Shaping a nanobody against a Leptospira DUF2190 protein

Our target is a DUF2190 family protein from Leptospira, or possibly one domain of it. The site we are looking at is a mix of strands and loops, and the binder is a nanobody of 115 residues.

Here is the target: MAKIIIDPQPGEEPQAQVTAPVGGLVKGQVIKSGNILYAAYAYGKAGETVTAHLEAIKAFGTKSNPADVFAQFDTLYWAGDGSGLTKTASGNTKCGIALEASAANETEVRFRFNGLLGI

And here is the starting nanobody: EVQLVESGGGLVQAGESLRLSCAASGSLDYILVMGWYRQPPGKQREGVAAILHDGSIYYAESVKGRFAISKANAKNTVYLQMNSLRPEDTAVYYCKVLVTVIRYWGQGTQVTVSS

Predicted structure:
């Protein structure tokens, strides 16, 4: 499962309390709710209240296609099929900027997550 | 606080096999990724194979069907079985473990495949 894992930093990062959908939530699971994205910070059963992050200064996110090479500061989008981060804008949701390069066939990228960019 | 100890590299002829091992010690409570990377001479580092937290496995297309990644959870060890080796597989191979948000790298082990 593609995930966004938050690296907690000193200071305030936008959070919300969300109701876990059918099937529940696991740590790092990404949900698109309307035009925003959130990443679950913890596990929750369906119907439970779960803390989610709307932004993170530093995070690791799953690449949709690990063969893609990301450069530092590439604009990143969450794929419409939920498969992970991509550089392709069309059909996907803008959600951050790569903080470092991600090599060919590396499965993840360190990036700045922003789930609020679709509004 | 994770330590990685790699072994298994060496010089082999094309068509032969090698098995790399990477023993991890320390806190492994939330391993997001365990995997192998390689840096061929004069080229950038690239991913080879990885096991993700949910047990799913990724292979670079160039090694798919020839290499197999596995782990022994009781030993905290990840393996790379490299079969049907080719000269283009020559590289320094690195173990990487991502524990939550901290990357750990091994020292690297040289694999040389002669024709």
């Amino acid at each position: 499962m593609a995930k966004i894992i938050i690296d907690p930093q000193p200071g305030e990062e936008p959070q919300a309390q969300v109701t876990a959908p059918v099937g529940g939530l696991v740590k790092g699971q990404v949900i698109k709710s309307g035009n925003i994205l959130y990443a679950a910070y913890a596990y929750g059963k369906a119907g439970e209240t779960v803390t989610a992050h709307l932004e993170a200064i530093k995070a690791f996110g799953t690449k949709s296609n690990p063969a893609d090479v990301f450069a530092q500061f590439d604009t990143l989008y969450w794929a419409g099929d939920g498969s992970g981060l991509t550089k392709t804008a069309s059909g996907n949701t803008k959600c951050g900027i790569a903080l470092e390069a991600s090599a060919a066939n590396e499965t993840e990228v360190r990036f700045r997550f922003n789930g609020l960019l679709g509004i | 606080e994770v330590q990685l100890v790699e072994s298994g590299g060496g010089l082999v002829q094309a068509g032969e096999s090698l098995r790399l091992s990477c023993a991890a010690s320390g806190s492994l409570d939330y391993i997001l990724v365990m995997g192998w990377y390689r840096q061929p001479p004069g080229k950038q580092r690239e991913g080879v194979a990885a096991i993700l937290h949910d047990g799913s496995i990724y292979y670079a297309e160039s090694v798919k069907g020839r290499f197999a990644i596995s782990k022994a959870n009781a030993k905290n060890t990840v393996y790379l079985q490299m079969n049907s080796l080719r000269p283009e597989d020559t590289a320094v191979y690195y173990c990487k473990v991502l524990v939550t948000v901290i990357r750990y790298w091994g020292q690297g082990t040289q694999v040389t495949v002669s024709s």

Numbering runs sequentially along each chain, with no antibody scheme. Every structure and binding effect here is computed from modelled interfaces, and none is measured.

The site includes the target's N-terminal stretch, from M1 to P8, along with K27, F60, P66 and a run from E100 to R110. The nanobody meets it with all three CDR loops and some framework: its Y37 rests against target E106, its A60 against N105, and its G47 forms a backbone hydrogen bond with A104. Each step makes one or more replacements in the current lead, which for now is the starting design.

We begin with D54S, which is predicted to be detrimental as far as binding goes. The binder's D54, in CDR2, hydrogen bonds to the backbone of target M1, while serine only grazes that residue, probably because it is too short. Elsewhere, binder K96 loses its salt bridge to target E106. We keep the aspartate.

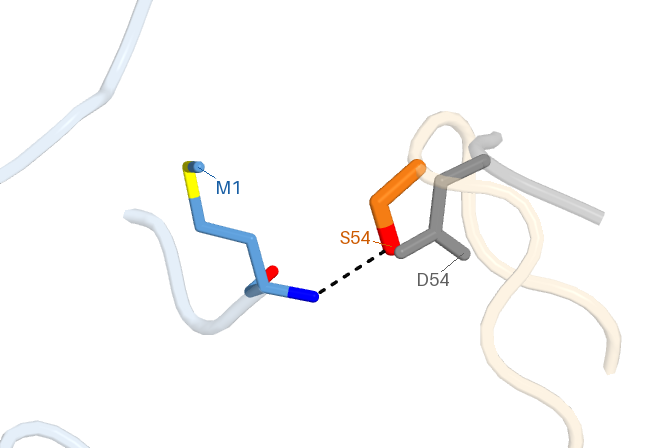
D54S beside target M1, with the old side chain in gray, the new one in orange and the target in blue. Only one of the repeated predictions is pictured each time, with dashes for its possible hydrogen bonds; a bond that most other predictions lack is treated as absent in the text.

The D54S+Y58R variant shows greatly reduced predicted binding. Binder Y58, also in CDR2, lies against target P66, N105 and T107 and hydrogen bonds to N105. The variant cannot be placed reliably on the target, so we have no new contacts to read. Since D54S alone costs less, trading the ring for a flexible, charged arginine probably adds to the damage.

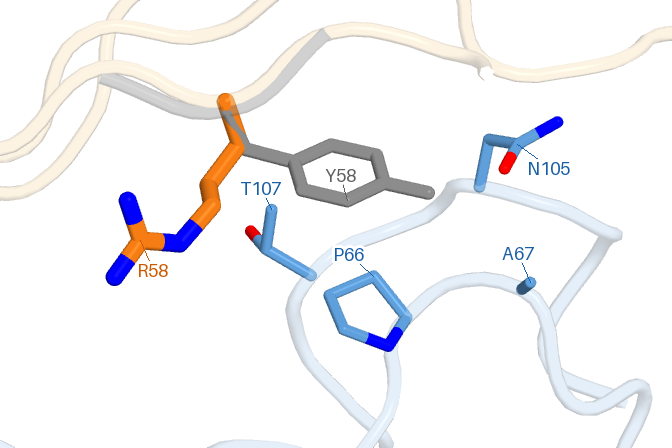
Y58R, laid onto the earlier pose, with target P66, A67, N105 and T107.

If we apply V33I+R103E, binding is expected to go far down. Binder V33, in CDR1, only brushes target T107 and E108. R103, in CDR3, leans on target F60 and forms salt bridges with E100 and E106. A glutamate there would face like charges, a plausible cause, although the variant's position is uncertain and the isoleucine may contribute.

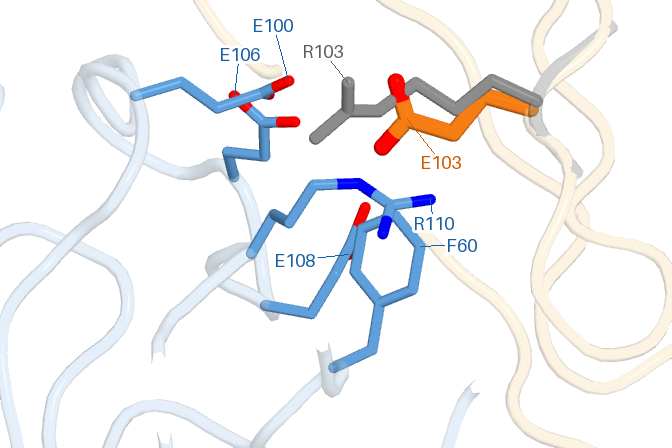
R103E, laid onto the earlier pose, with target F60, E100, E106, E108 and R110.

When Y30W+K96N is modelled, the complex is strongly destabilized. Binder Y30, in CDR1, sits at the fringe of target K3, I5 and K27, while K96, in CDR3, pairs with target E106 and E108. No dependable arrangement emerges. Asparagine is short and neutral and cannot make salt bridges, but we cannot separate that from the bulk of the tryptophan.

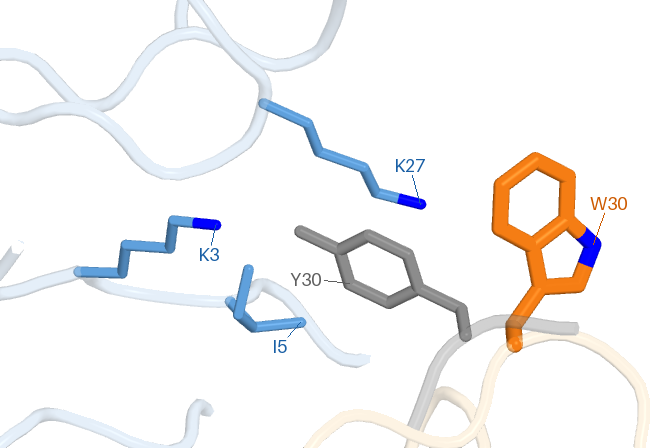
Y30W, laid onto the earlier pose, with target K3, I5 and K27.

The Y30H+A50I variant is predicted to underperform the current lead by a wide margin. Both binder positions make only glancing contact, with A50 of CDR2 just reaching target T107. The variant finds no trustworthy fit. Isoleucine may need more room than alanine leaves, but the old contacts do not explain so large a loss.

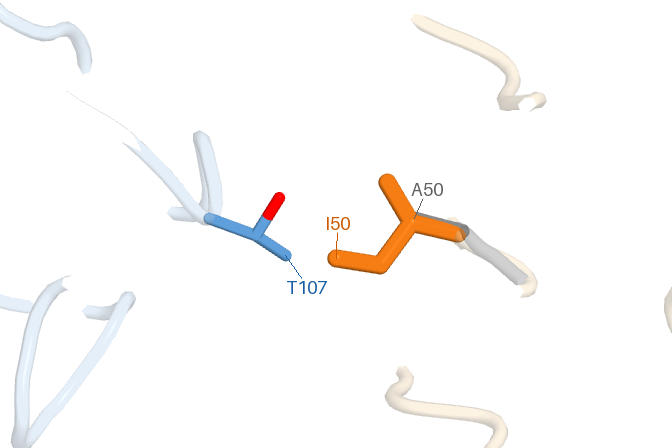
A50I, laid onto the earlier pose, with target T107.

So here's the deal with V101H: it is predicted to bind about the same. Binder V101, in CDR3, touches target D7 and F60 and makes a backbone hydrogen bond to R110. Histidine keeps that bond and the D7 contact, and exchanges F60 for P8. It looks like an even trade, and the lead is unchanged.

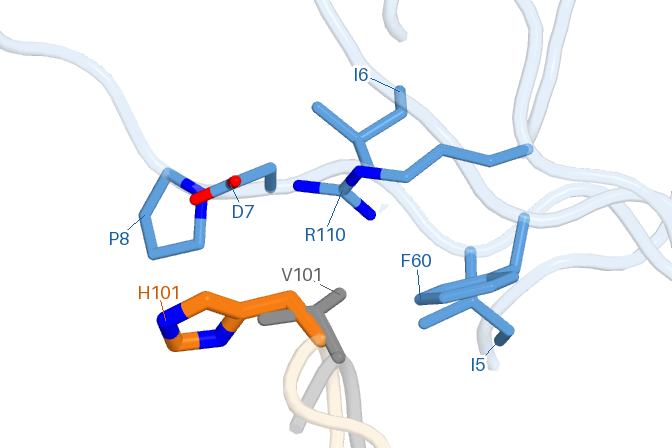
V101H with target I5, I6, D7, P8, F60 and R110.

For binding to the target, V33M+L98R is computed to be highly detrimental. Binder L98, in CDR3, nestles against target F60 and E108, and V33 lies close to T107 and E108. Arginine might seem a natural partner for a glutamate, yet the model cannot settle on a complex. Losing a hydrophobic neighbour for F60 could be responsible, as could the longer methionine.

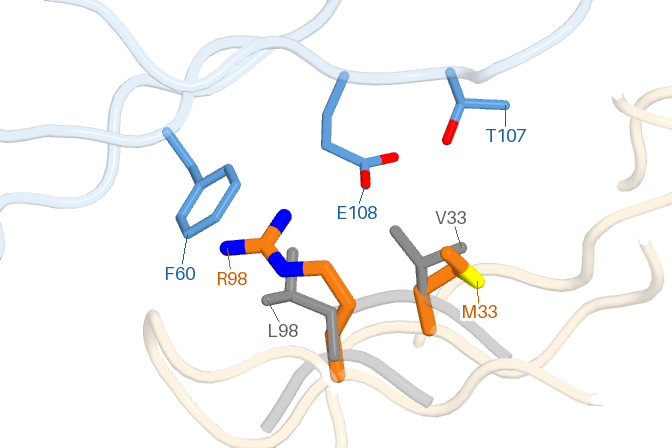
V33M+L98R, laid onto the earlier pose, with target F60, T107 and E108.

The D54I+V101Q variant shows much weaker predicted binding. Glutamine preserves the valine's contacts with target D7, F60 and R110. Isoleucine still touches target M1, but its side chain cannot hydrogen bond. That echoes D54S and casts suspicion on binder position 54, though this pair does not isolate it.

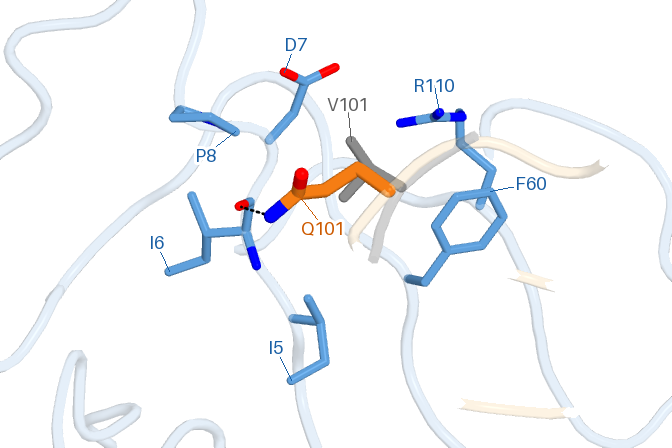
V101Q with target I5, I6, D7, P8, F60 and R110.

If L32F is applied, binding is expected to go up. In CDR1, both the leucine and the phenylalanine rest on target I5, and with the ring present, binder V101 gains contacts with target I5 and I6. The larger hydrophobic side chain may help seat the neighbouring CDR3 against this strand. L32F becomes the current lead.

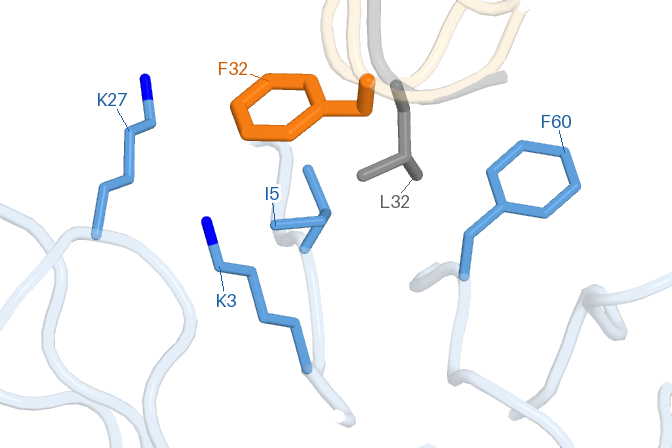
L32F with target K3, I5, K27 and F60.

Modelling Y30H+L98P on this lead gives a severely destabilized complex, with no clear placement. Binder Y30 now lies against target K27, and L98 still covers F60 and E108. Histidine offers a smaller ring, while proline shortens the side chain and constrains the CDR3 backbone. Either could upset the fit.

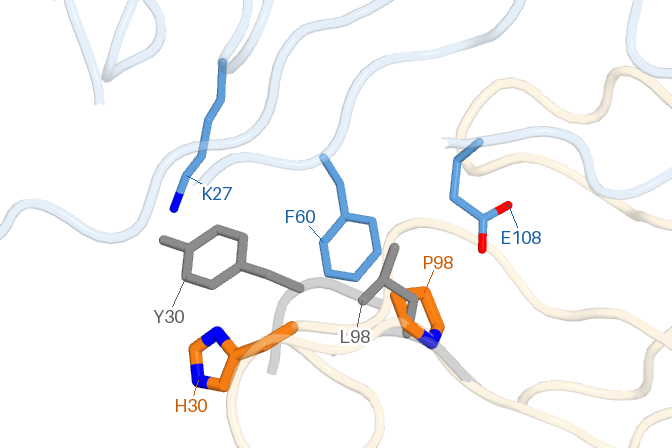
Y30H+L98P, laid onto the earlier pose, with target K27, F60 and E108.

The L98K+R103N variant falls far short of the current lead in predicted binding. Both original binder residues touch target F60, and R103 also forms a salt bridge with target E100. Although the new geometry is unresolved, the pair would put a charge beside the aromatic ring and remove the glutamate's partner.

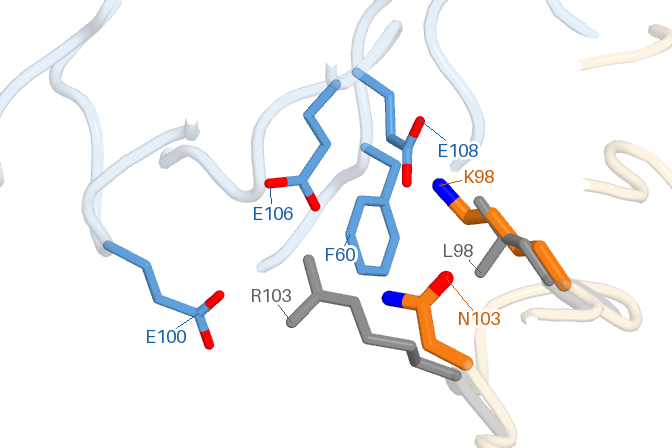
L98K+R103N, laid onto the earlier pose, with target F60, E100, E106 and E108.

Now for Y58W+L98F: it is predicted to bind far worse. Binder position 58 stays aromatic and 98 stays hydrophobic, but both grow, and no convincing complex forms. Perhaps the spaces by target P66 and N105, or by F60 and E108, are sensitive to shape as well as chemistry.

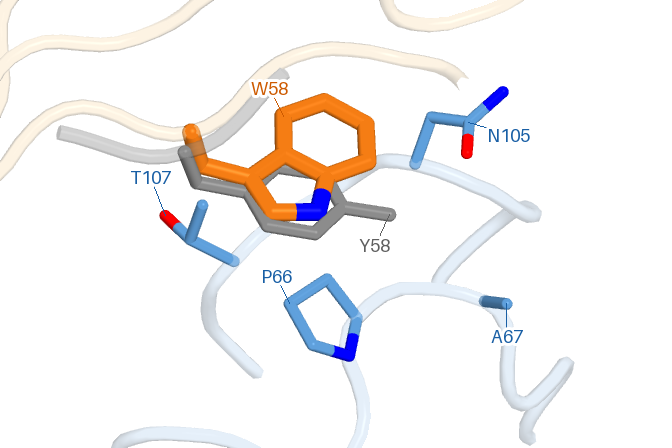
Y58W with target P66, A67, N105 and T107.

As far as binding goes, L98K+V101F is predicted to be very damaging. In the lead, binder V101 spans target I5, I6, D7 and F60, and L98 shares F60 with it. We get no reliable view of the variant. Lysine at 98 is common to this loss and an earlier one, which is suggestive, but the phenylalanine could also crowd the site.

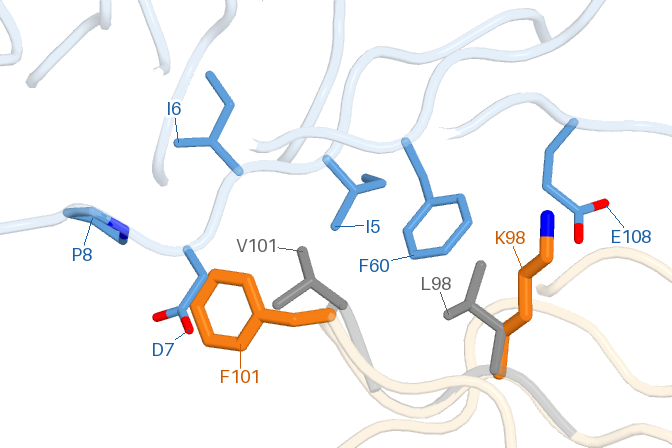
L98K+V101F, laid onto the earlier pose, with target I5, I6, D7, P8, F60 and E108.

The V33F+Y58W variant shows sharply reduced binding in the model, and its docking is uncertain. Binder V33 and Y58 both border target T107, so enlarging them together may overfill that region. Tryptophan could also forfeit the tyrosine's hydrogen bond to target N105.

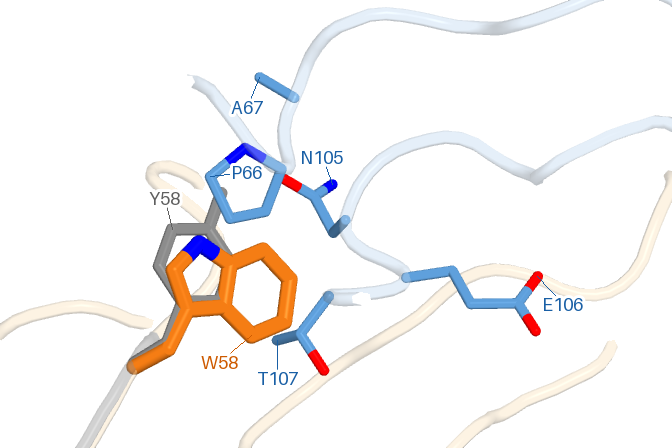
Y58W, laid onto the earlier pose, with target P66, A67, N105, E106 and T107.

If we make Y58S by itself, binding is expected to go down. Serine barely reaches target P66 and T107, and both the contact and the hydrogen bond with N105 disappear. A hydroxyl alone is apparently not enough. Together with the arginine and tryptophan variants, this suggests that tyrosine's particular shape and reach suit the spot, so it stays.

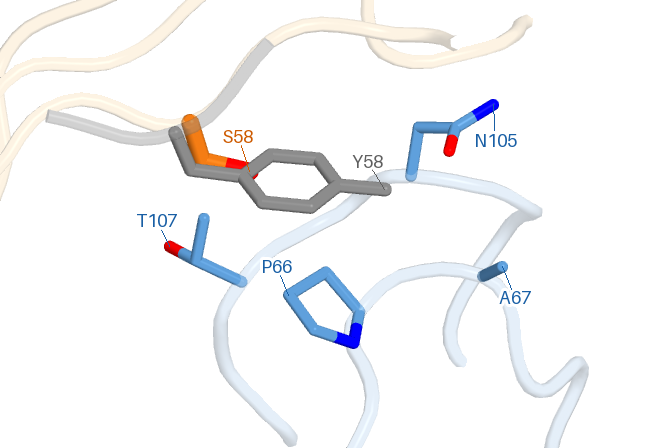
Y58S with target P66, A67, N105 and T107.

When T100D+V101H is modelled, the complex is stabilized. Binder T100, in CDR3, only skims target I5, whereas aspartate forms a salt bridge with target K27. Histidine hydrogen bonds to target D7 and lies against D7 and P8, giving up the valine's contacts with I5, I6 and F60 and its backbone bond to R110. V101H alone was neutral, which points toward the new charge pair, but that was before L32F, so the credit remains shared. Both replacements join the current lead.

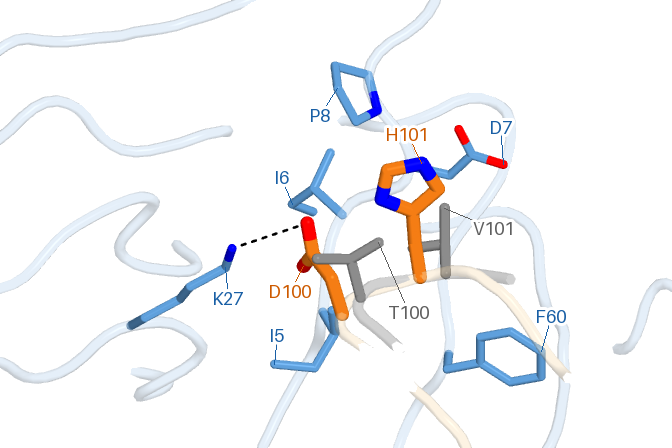
T100D+V101H with target I5, I6, D7, P8, K27 and F60.

The L52F+L98I variant is predicted to outperform the current lead. In CDR2, phenylalanine takes over the leucine's contact with target T107, and in CDR3, isoleucine keeps F60 and E108. Binder F32 gains a contact with target E108, while binder Y30 loses target I5 and binder H53 loses a hydrogen bond to target K3. These shifts do not clearly explain the gain. A snugger hydrophobic fit is plausible, but we cannot assign it to either replacement. We carry both forward.

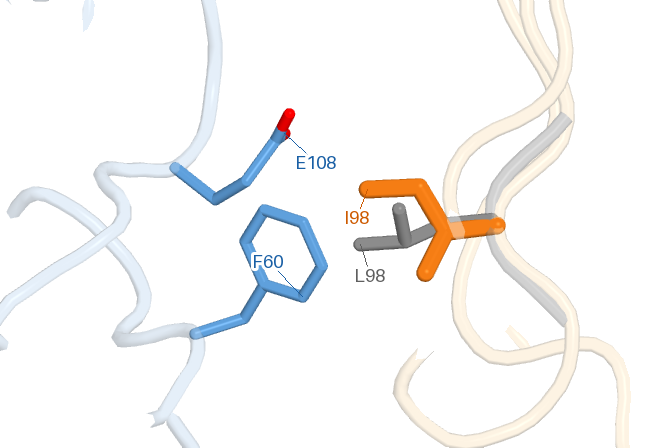
L98I with target F60 and E108.

Here's the deal with Y30F+D54K: the prediction is much poorer binding. By now binder Y30 hydrogen bonds to target K3 as well as resting on K27, and phenylalanine lacks its hydroxyl. Lysine, for its part, cannot accept a hydrogen bond from the target's M1 backbone as aspartate can. Both bonds are probably at risk, though the variant's placement is too doubtful to tell.

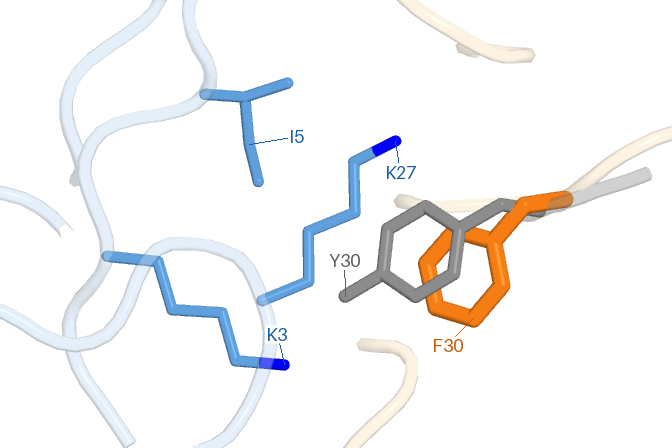
Y30F, laid onto the earlier pose, with target K3, I5 and K27.

In terms of predicted binding, F32M+R103D is strongly detrimental, and no well-defined complex appears. Binder F32 spreads across target K3, I5 and E108, a surface that flexible methionine may cover less well. Aspartate at binder position 103 would turn the attraction to target E100 into repulsion. Either could account for the loss, and the lead stands.

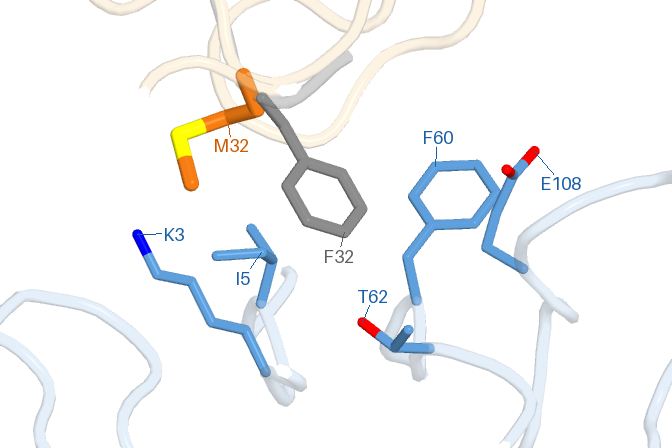
F32M, laid onto the earlier pose, with target K3, I5, F60, T62 and E108.

The best design overall is therefore L32F+L52F+L98I+T100D+V101H. It is predicted to bind far better than the starting nanobody, and its interface is modelled with confidence.

Here is its sequence: EVQLVESGGGLVQAGESLRLSCAASGSLDYIFVMGWYRQPPGKQREGVAAIFHDGSIYYAESVKGRFAISKANAKNTVYLQMNSLRPEDTAVYYCKVIVDHIRYWGQGTQVTVSS

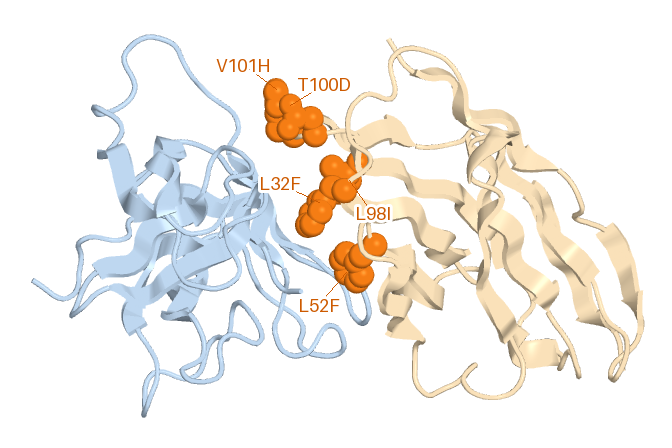
The whole final complex, with the target in pale blue, the binder in pale orange and the side chains that differ from the start as orange spheres.

So what does this target want? The predictions favor a hydrophobic centre: phenylalanine at binder position 32 over target I5, a branched aliphatic residue at 98 against F60, and phenylalanine at 52 beside T107. Around it they favor matched charges, with binder K96 facing target E106 and E108, binder R103 facing target E100, and binder D100 facing target K27. They also favor polar side chains with the reach to hydrogen bond: binder D54 to the target's M1 backbone, Y58 to N105, Y30 to K3 and H101 to D7. The framework contacts with target A104, N105 and E106 remain in place, though no step tests them.

The predictions argue against shortening binder D54 or Y58 to serine. They also disfavor removing the positive charges at 96 and 103, putting a charge, proline or aromatic ring at 98, replacing Y30, and adding bulk at 33, 50 or 58. Those latter warnings come from paired replacements, so hold them more loosely than the results for L32F, D54S and Y58S, each of which was modelled on its own.